The target is a putative bacterial DNA methylase: MYFLPYNRSLKEFSRELRNHSTLSEILLWNKLKAKNFRGYSFNRQKPLGNYIVDFYCKKLGLVIEVDGDSHVHPEAVLKDNVRQKVLEDLGLEFFRIPDAEIKRQMLEVLDSLNRLIDKLEEEKGLDKTNFV

The starting nanobody, numbered sequentially along its chain, is: EVQLVESGGGVVQPGRSLRLSCAASGFTITFYYMHWVRQAPGKGLEWIGNIIYFGATYYNPSLKSLVTISRDDSTNTLYLQMNSLRAEDTAIYYCARSNGILTGGGGVYWGKGTLVTVSS

Computed backbone of the complex, before any changes:
Amino acid sequence: MYFLPYNRSLKEFSRELRNHSTLSEILLWNKLKAKNFRGYSFNRQKPLGNYIVDFYCKKLGLVIEVDGDSHVHPEAVLKDNVRQKVLEDLGLEFFRIPDAEIKRQMLEVLDSLNRLIDKLEEEKGLDKTNFV
Amino acid sequence: EVQLVESGGGVVQPGRSLRLSCAASGFTITFYYMHWVRQAPGKGLEWIGNIIYFGATYYNPSLKSLVTISRDDSTNTLYLQMNSLRAEDTAIYYCARSNGILTGGGGVYWGKGTLVTVSS
């Protein structure tokens, strides 16, 4: 499925998800919004093909996902596997972080994200940006 | 190329401790979830635990008191410390790299495994 059409119902569903964000998603969004993180523009609850991602930066090709408290289940993991594989095959990078780490270790989360952005800037030949 | 090479397996007496190593090359381990998994003779894979980006660790609840996962970022090496070993801990131990929760995630890479035999 290389060419996924834009899905209007996913756009409407994405709007509903943004209205009902979890605490961890809100906390992380407050760090990313309005180009506050190294000047990059992030979208939240972004439709990409037939999938919705928690946060997306087009310039970096970067998807950020907050992993909830649910334990690993075969069916849930299988869906994540297919979705992430499809998006990775399109050249997107993933940064996945457990919900608990956002609530308790935000500085460490942001430090890890900074290191990943540094790597992506070098790989993609982008101008180096300042740390947040 | 991504490579994971486990070492430190062998025969060990019950009640003893053992530390396994996983030397990673072709990538930097701090950008991924790094996992330990084992397979006892005649059984399926059993997830032991992982370590993520900045060193947070998660464990299979049934093994939590017996194992510790760590890494050395400067040598790009993952470790598994196992204590109070029992005959039932006899298994091939694998390390794995993933971009998230292990179990068929995209881009999962496995090491060759190292055999641990707990025997008197």

All structures and binding effects described here are computed predictions, and none has been measured.

The first step, T103S, removes a methyl group from a CDR3 threonine that grazes the target's Val77. The variant comes out far behind the start in the prediction and cannot be placed reliably on the target. So faint a contact does not explain the loss. The start remains the incumbent, the best design so far.

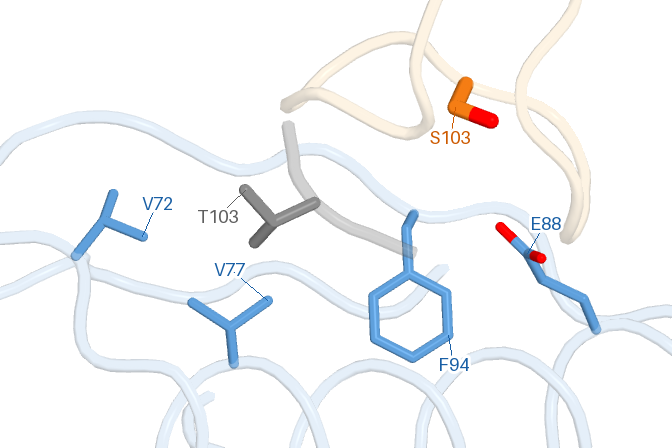
T103S overlaid on the starting pose, with the old side chain gray, the new one orange, and target residues Val72, Val77, Glu88 and Phe94 blue. Throughout, dashed lines are the polar contacts of just the one model drawn; the discussion ignores those that don't recur across predictions.

G104S adds a side chain to the neighboring glycine, which lightly touches the target's Asn81. This mutation is predicted to stabilize the complex and is kept. Ser104 brushes target Val77, Leu78 and Asn81, while binder Phe54 loses its packing against target Ile97. With contacts this light, the benefit may come from restricting a flexible loop.

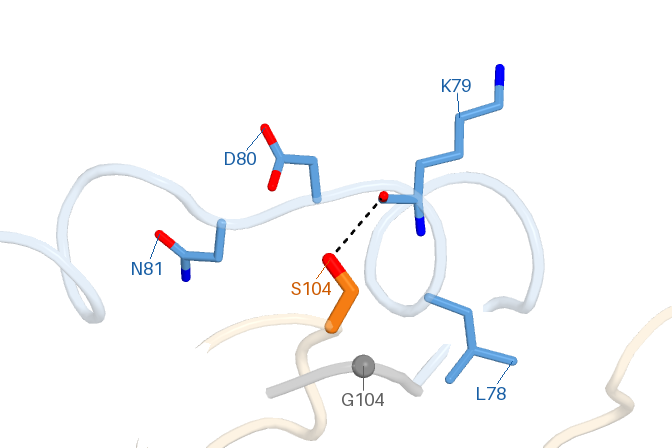
G104S beside target Leu78, Lys79, Asp80 and Asn81.

In CDR2, Y53E replaces a tyrosine that rests against target Phe95, Ile97 and Ser112 and hydrogen-bonds to the backbone of Arg96. The prediction puts it far behind, with no dependable binding pose. Glutamate probably fails because it trades an aromatic ring for a charge on a largely nonpolar patch.

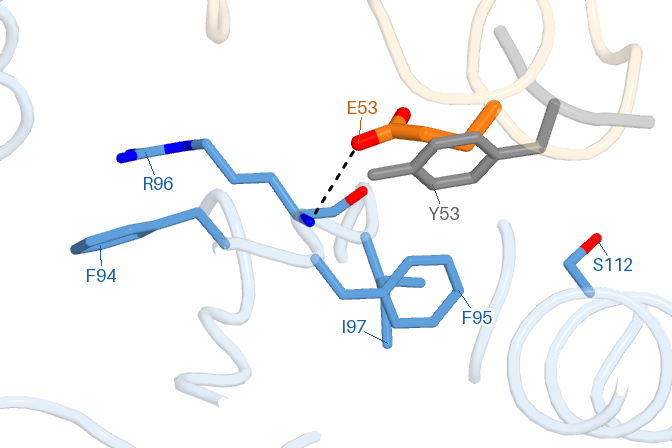
Y53E with target Phe94, Phe95, Arg96, Ile97 and Ser112.

F31P+G100T+I101V+G106D alters two loops. In CDR1, Phe31 lies against target Arg115, Leu116 and Lys119. In CDR3, Gly100 and Ile101 both skim target Arg96, and Gly106 skims Lys85 and Glu88. The set is predicted to destabilize the complex greatly, leaving its geometry uncertain. Losing the phenyl ring is one plausible cause, but no mutation can be singled out.

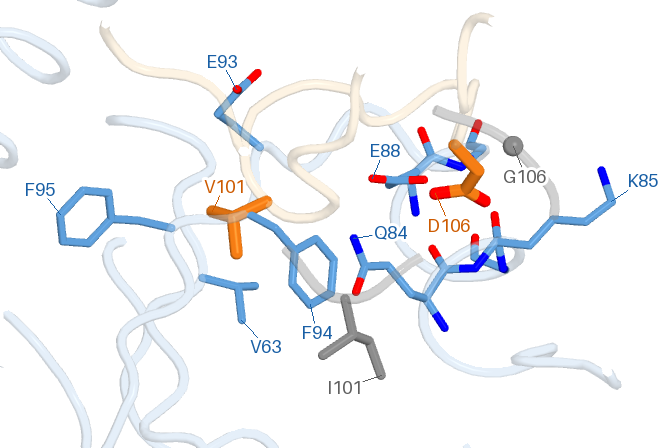
I101V and G106D overlaid on the incumbent's pose, with target residues including Lys85, Glu88 and Asp89.

T30S+F54Y+N99G+T103S changes four contacting residues. Thr30 hydrogen-bonds to target Arg115, and Asn99 to target Gln84 and Glu88. Phe54 covers target Glu101, Gln105, Glu108 and Val109, while Thr103 now leans on target Asn81. The combination falls far behind in the prediction. No trustworthy pose emerges, and this step alone cannot apportion the loss.

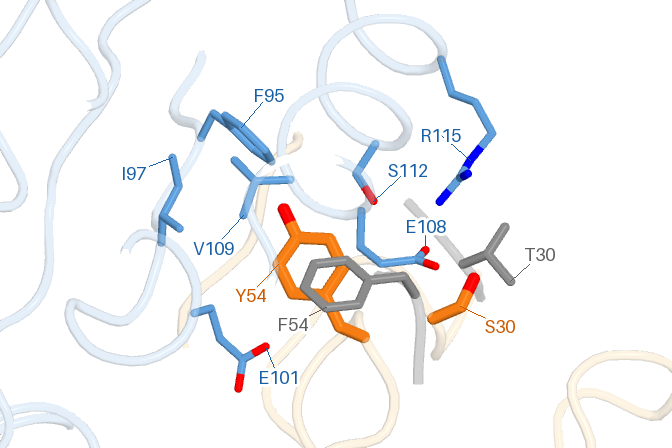
F54Y and T30S with target residues including Glu101, Glu108, Val109 and Arg115.

S104D puts a charge where the binder's serine brushes target Val77, Leu78 and Asn81. A large destabilization is predicted, and the binder finds no clear placement. Since serine improves on glycine here, the site seems to suit a small neutral group, whereas a carboxylate may shed water without finding a partner.

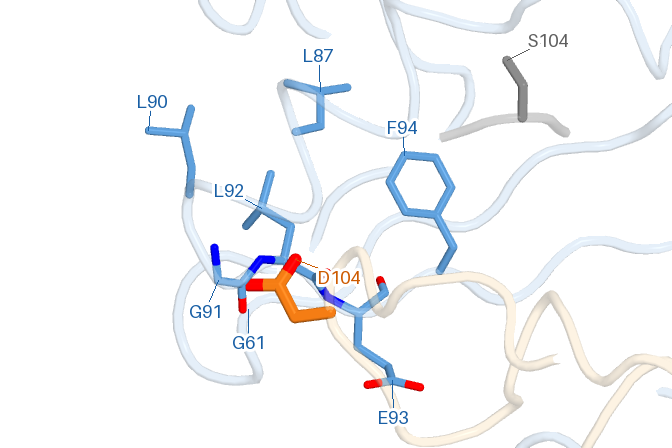
S104D overlaid on the incumbent's pose, with target residues including Leu87, Leu92, Glu93 and Phe94.

N99G, on its own, removes the CDR3 asparagine that hydrogen-bonds to target Glu88 and, through its backbone, to Gln84. It comes out far behind in the prediction, without a credible pose. Glycine gives up the amide and probably loosens the loop, which could be enough to account for the earlier combination containing it.

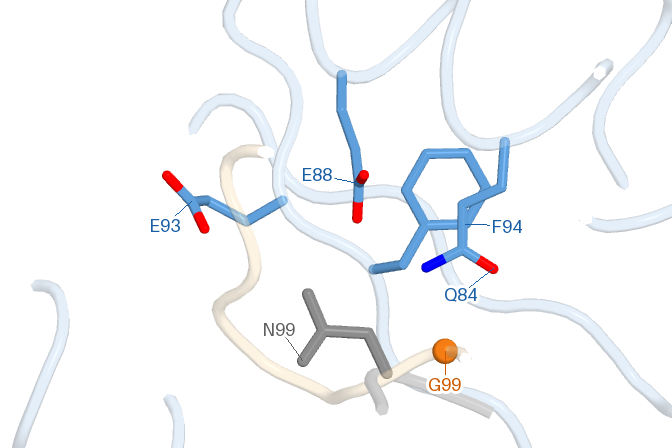
N99G with target Gln84, Glu88, Glu93 and Phe94.

T28D changes a CDR1 threonine that has no lasting contact with the target. The variant comes out ahead in the prediction and becomes the incumbent. Asp28 forms a salt bridge with target Arg115, already held by binder Thr30 and Phe31, and this charge pairing is the likely reason. Elsewhere, binder Trp47 gains packing against target Val77, and binder Tyr53 against Arg96.

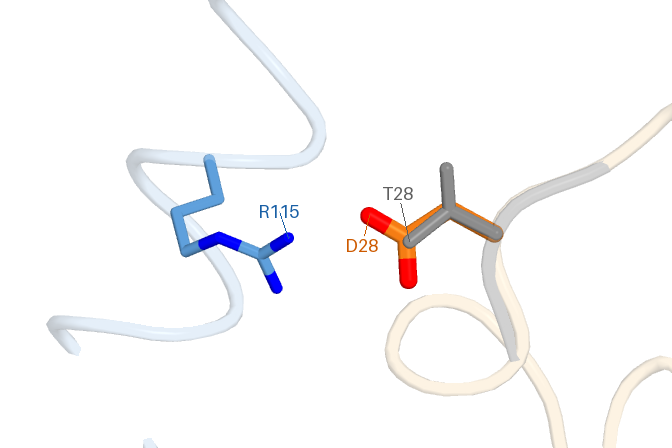
T28D with target Arg115.

F31L+A56T+I101G+G106A replaces the ring lying on target Arg115, Leu116 and Lys119, along with three residues making glancing contacts: Ala56 with target Glu101, Ile101 with Ala76 and Asn81, and Gly106 with Lys85 and Glu88. Predicted stability is about unchanged, so the incumbent stays. Leu31 keeps target Arg115 and Lys119 but loses Leu116. Thr56 hydrogen-bonds to target Glu101, and the Ala106 backbone to target Asp89. Gains and losses may cancel.

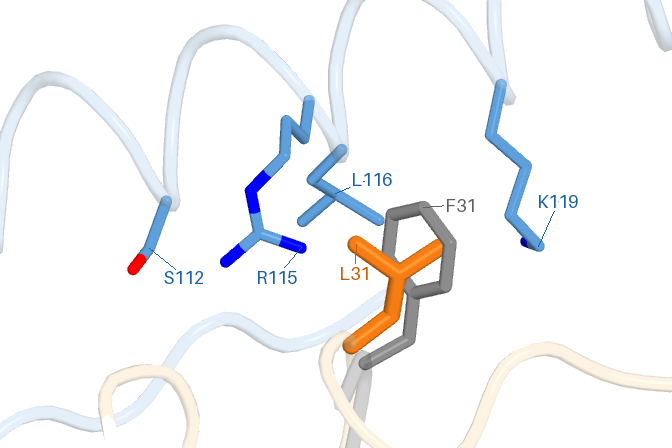
F31L with target Ser112, Arg115, Leu116 and Lys119.

G100D places an acid at a CDR3 glycine that just reaches target Arg96. It is predicted to destabilize the complex severely. A salt bridge might look possible, but no reliable pose supports one. The loop may need glycine's small size or unusual backbone angles here.

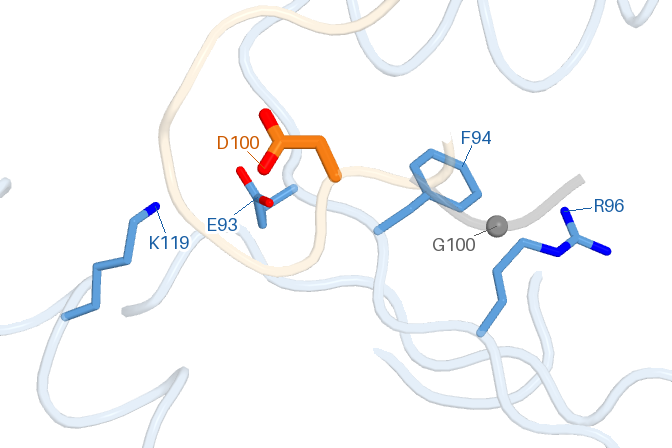
G100D overlaid on the incumbent's pose, with target Glu93, Phe94, Arg96 and Lys119.

G107K gives a long, positive side chain to a CDR3 glycine that grazes target Glu88. The prediction is roughly a tie, and the mutation is not adopted. Lys107 hydrogen-bonds to that glutamate through its backbone but forms no salt bridge. Binder Ser104 trades target Asp80 for Gln84 and Arg96, and binder Thr103 leaves Asn81, so the loop seems to exchange contacts without net gain.

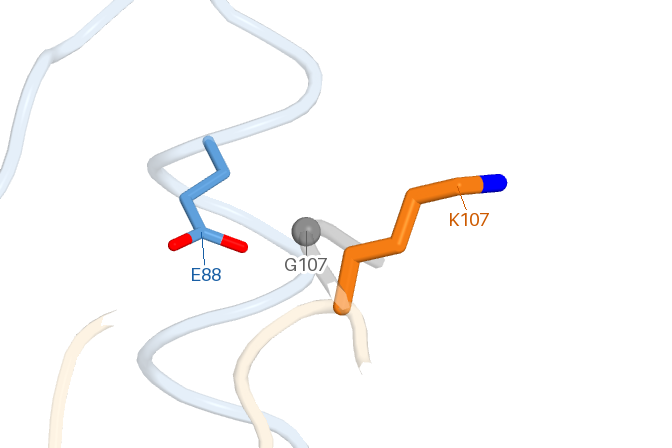
G107K with target Glu88.

Y32M+Y58F+N99R+T103V spans all three loops. Tyr32 skims target Lys119, and Tyr58 sits on target Pro98 while hydrogen-bonding to Glu101. Asn99 bonds to target Gln84 and Glu88, and Thr103 rests on target Asn81. This variant lands far behind in the prediction, its placement unresolved. Losing the Tyr58 hydroxyl or the Asn99 amide could contribute, though the effects cannot be separated.

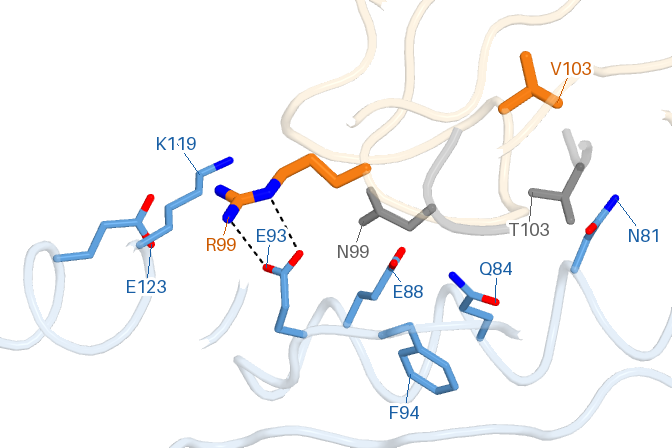
N99R and T103V with target residues including Asn81, Gln84, Glu88 and Glu93.

F54W+I101G+T103S+G107K enlarges the ring covering target Glu101, Gln105, Glu108 and Val109. It also alters CDR3, where Ile101 brushes target Ala76 and Asn81, Thr103 rests on Asn81, and Gly107 grazes Glu88. Together the mutations are predicted to stabilize the complex, and all four are carried forward.

Trp54 lies against target Glu101, Glu108 and Val109, Gly101 skims target Val72, and Ser103 meets target Lys79. Lys107 contacts target Glu88 and now forms a salt bridge with Asp89, while framework Leu45 picks up target Val77. Alone, in earlier backgrounds, T103S is very costly and G107K neutral, so their effects appear to depend on context, perhaps through a rearranged CDR3. No single mutation can claim the gain.

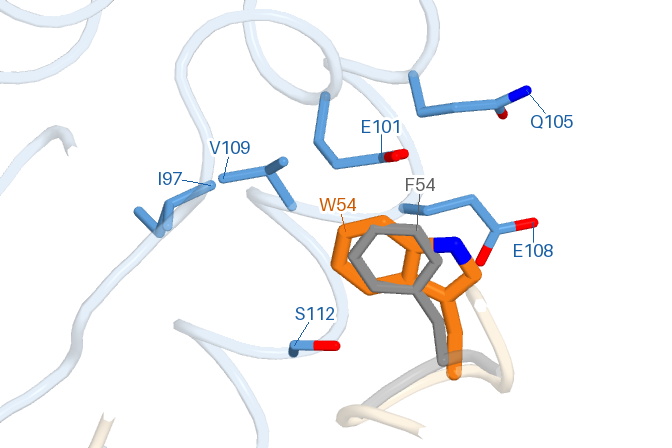
F54W with target Ile97, Glu101, Gln105, Glu108, Val109 and Ser112.

V108F enlarges a CDR3 valine in slight contact with target Leu78. It comes out behind in the prediction. Phe108 does pack against that leucine, but binder Leu45 and Leu102 both lose target Val77, and binder Asn99 swaps a hydrogen bond to the target's Phe94 backbone for one to Glu88. The ring probably buys its contact by displacing the loop.

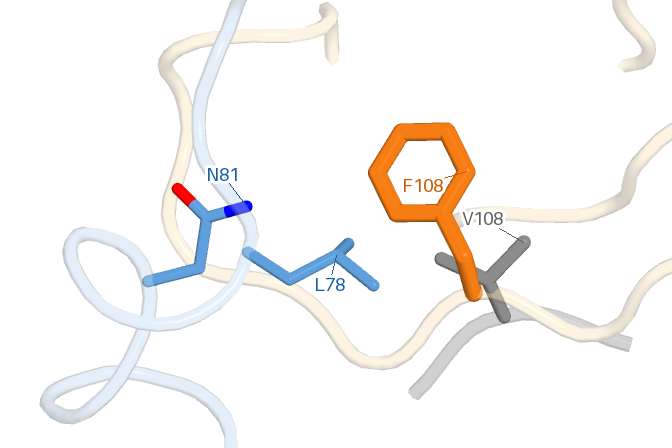
V108F with target Leu78 and Asn81.

D28P+Y33F+G100S+G105E involves Asp28, which pairs with target Arg115, and Tyr33, which lies against target Arg96 and hydrogen-bonds to its backbone. Gly100 just reaches the same Arg96, and Gly105 skims target Lys79, Asn81, Gln84 and Lys85. Strong destabilization is predicted, with no convincing pose. Removing a charge and a hydroxyl while replacing two loop glycines offers several possible causes.

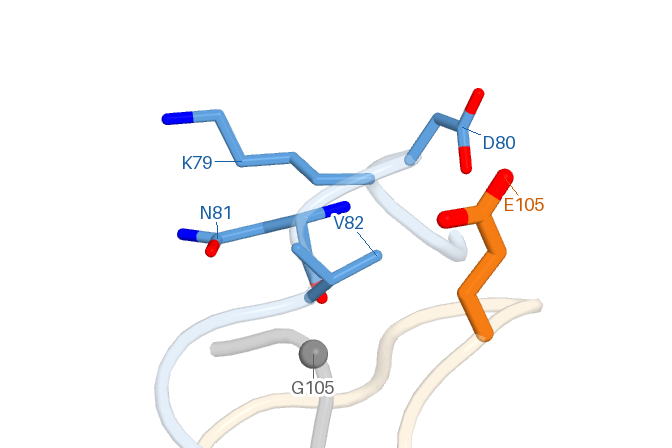
G105E overlaid on the incumbent's pose, with target Lys79, Asp80, Asn81 and Val82.

A56F adds a ring to a CDR2 alanine that lightly touches target Glu101. The prediction places it far behind the incumbent. Phe56 packs against that glutamate, binder Tyr58 gains target His73, and binder Trp47 loses target Val72. These shifts do not readily explain so large a loss, although a bulky nonpolar ring may suit this charged spot less than alanine or threonine does.

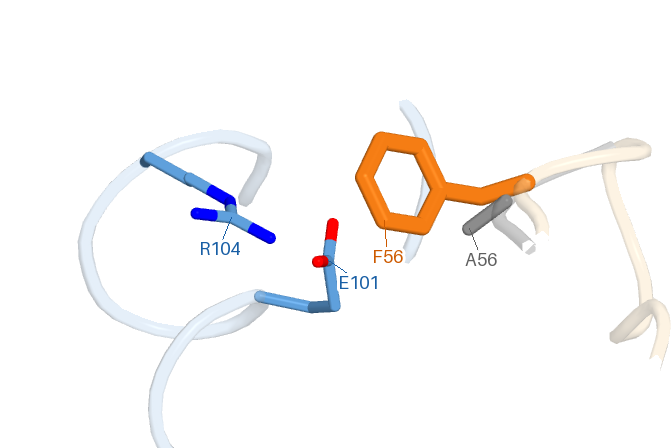
A56F with target Glu101 and Arg104.

The best design overall carries T28D+F54W+I101G+T103S+G104S+G107K and comes out far ahead of the start in the prediction, with a confidently modelled interface: EVQLVESGGGVVQPGRSLRLSCAASGFDITFYYMHWVRQAPGKGLEWIGNIIYWGATYYNPSLKSLVTISRDDSTNTLYLQMNSLRAEDTAIYYCARSNGGLSSGGKVYWGKGTLVTVSS

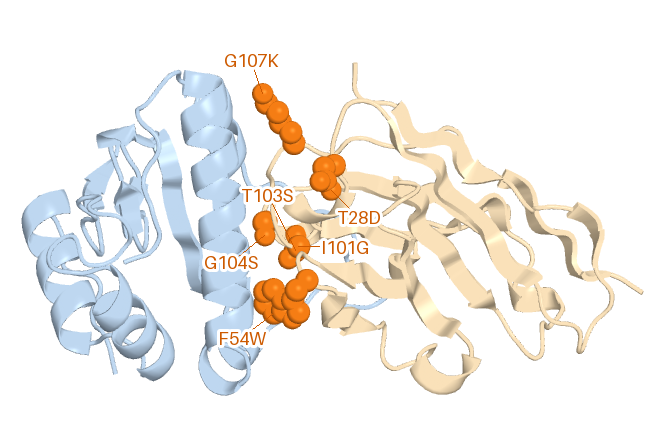
The whole final complex, with the target pale blue, the binder pale orange, and side chains that differ from the start as orange spheres.

Against this target, the predictions favor a binder that covers the strand from Phe95 to Pro98 with aromatic and nonpolar side chains. Binder Tyr33, Ile52, Tyr53 and Tyr58 do this, with the tyrosines adding hydrogen bonds to the target's Arg96 backbone or to Glu101. Along the target's helix, they favor an acid at binder position 28 to pair with Arg115, supported by Thr30, along with a sizeable hydrophobic residue at 31 and an aromatic one at 54.

In CDR3, the favored pattern is asparagine at 99, glycine at 100 and serine at 104. Leu102 joins framework Val37 and Leu45 around target Val77. Binder Gly101, Ser103 and Lys107, the last paired with target Asp89, show a predicted benefit only as a set with Trp54. The predictions argue against acids at binder positions 53, 100 and 104, against phenylalanine at 56 or 108, and against stripping the side chain from Asn99.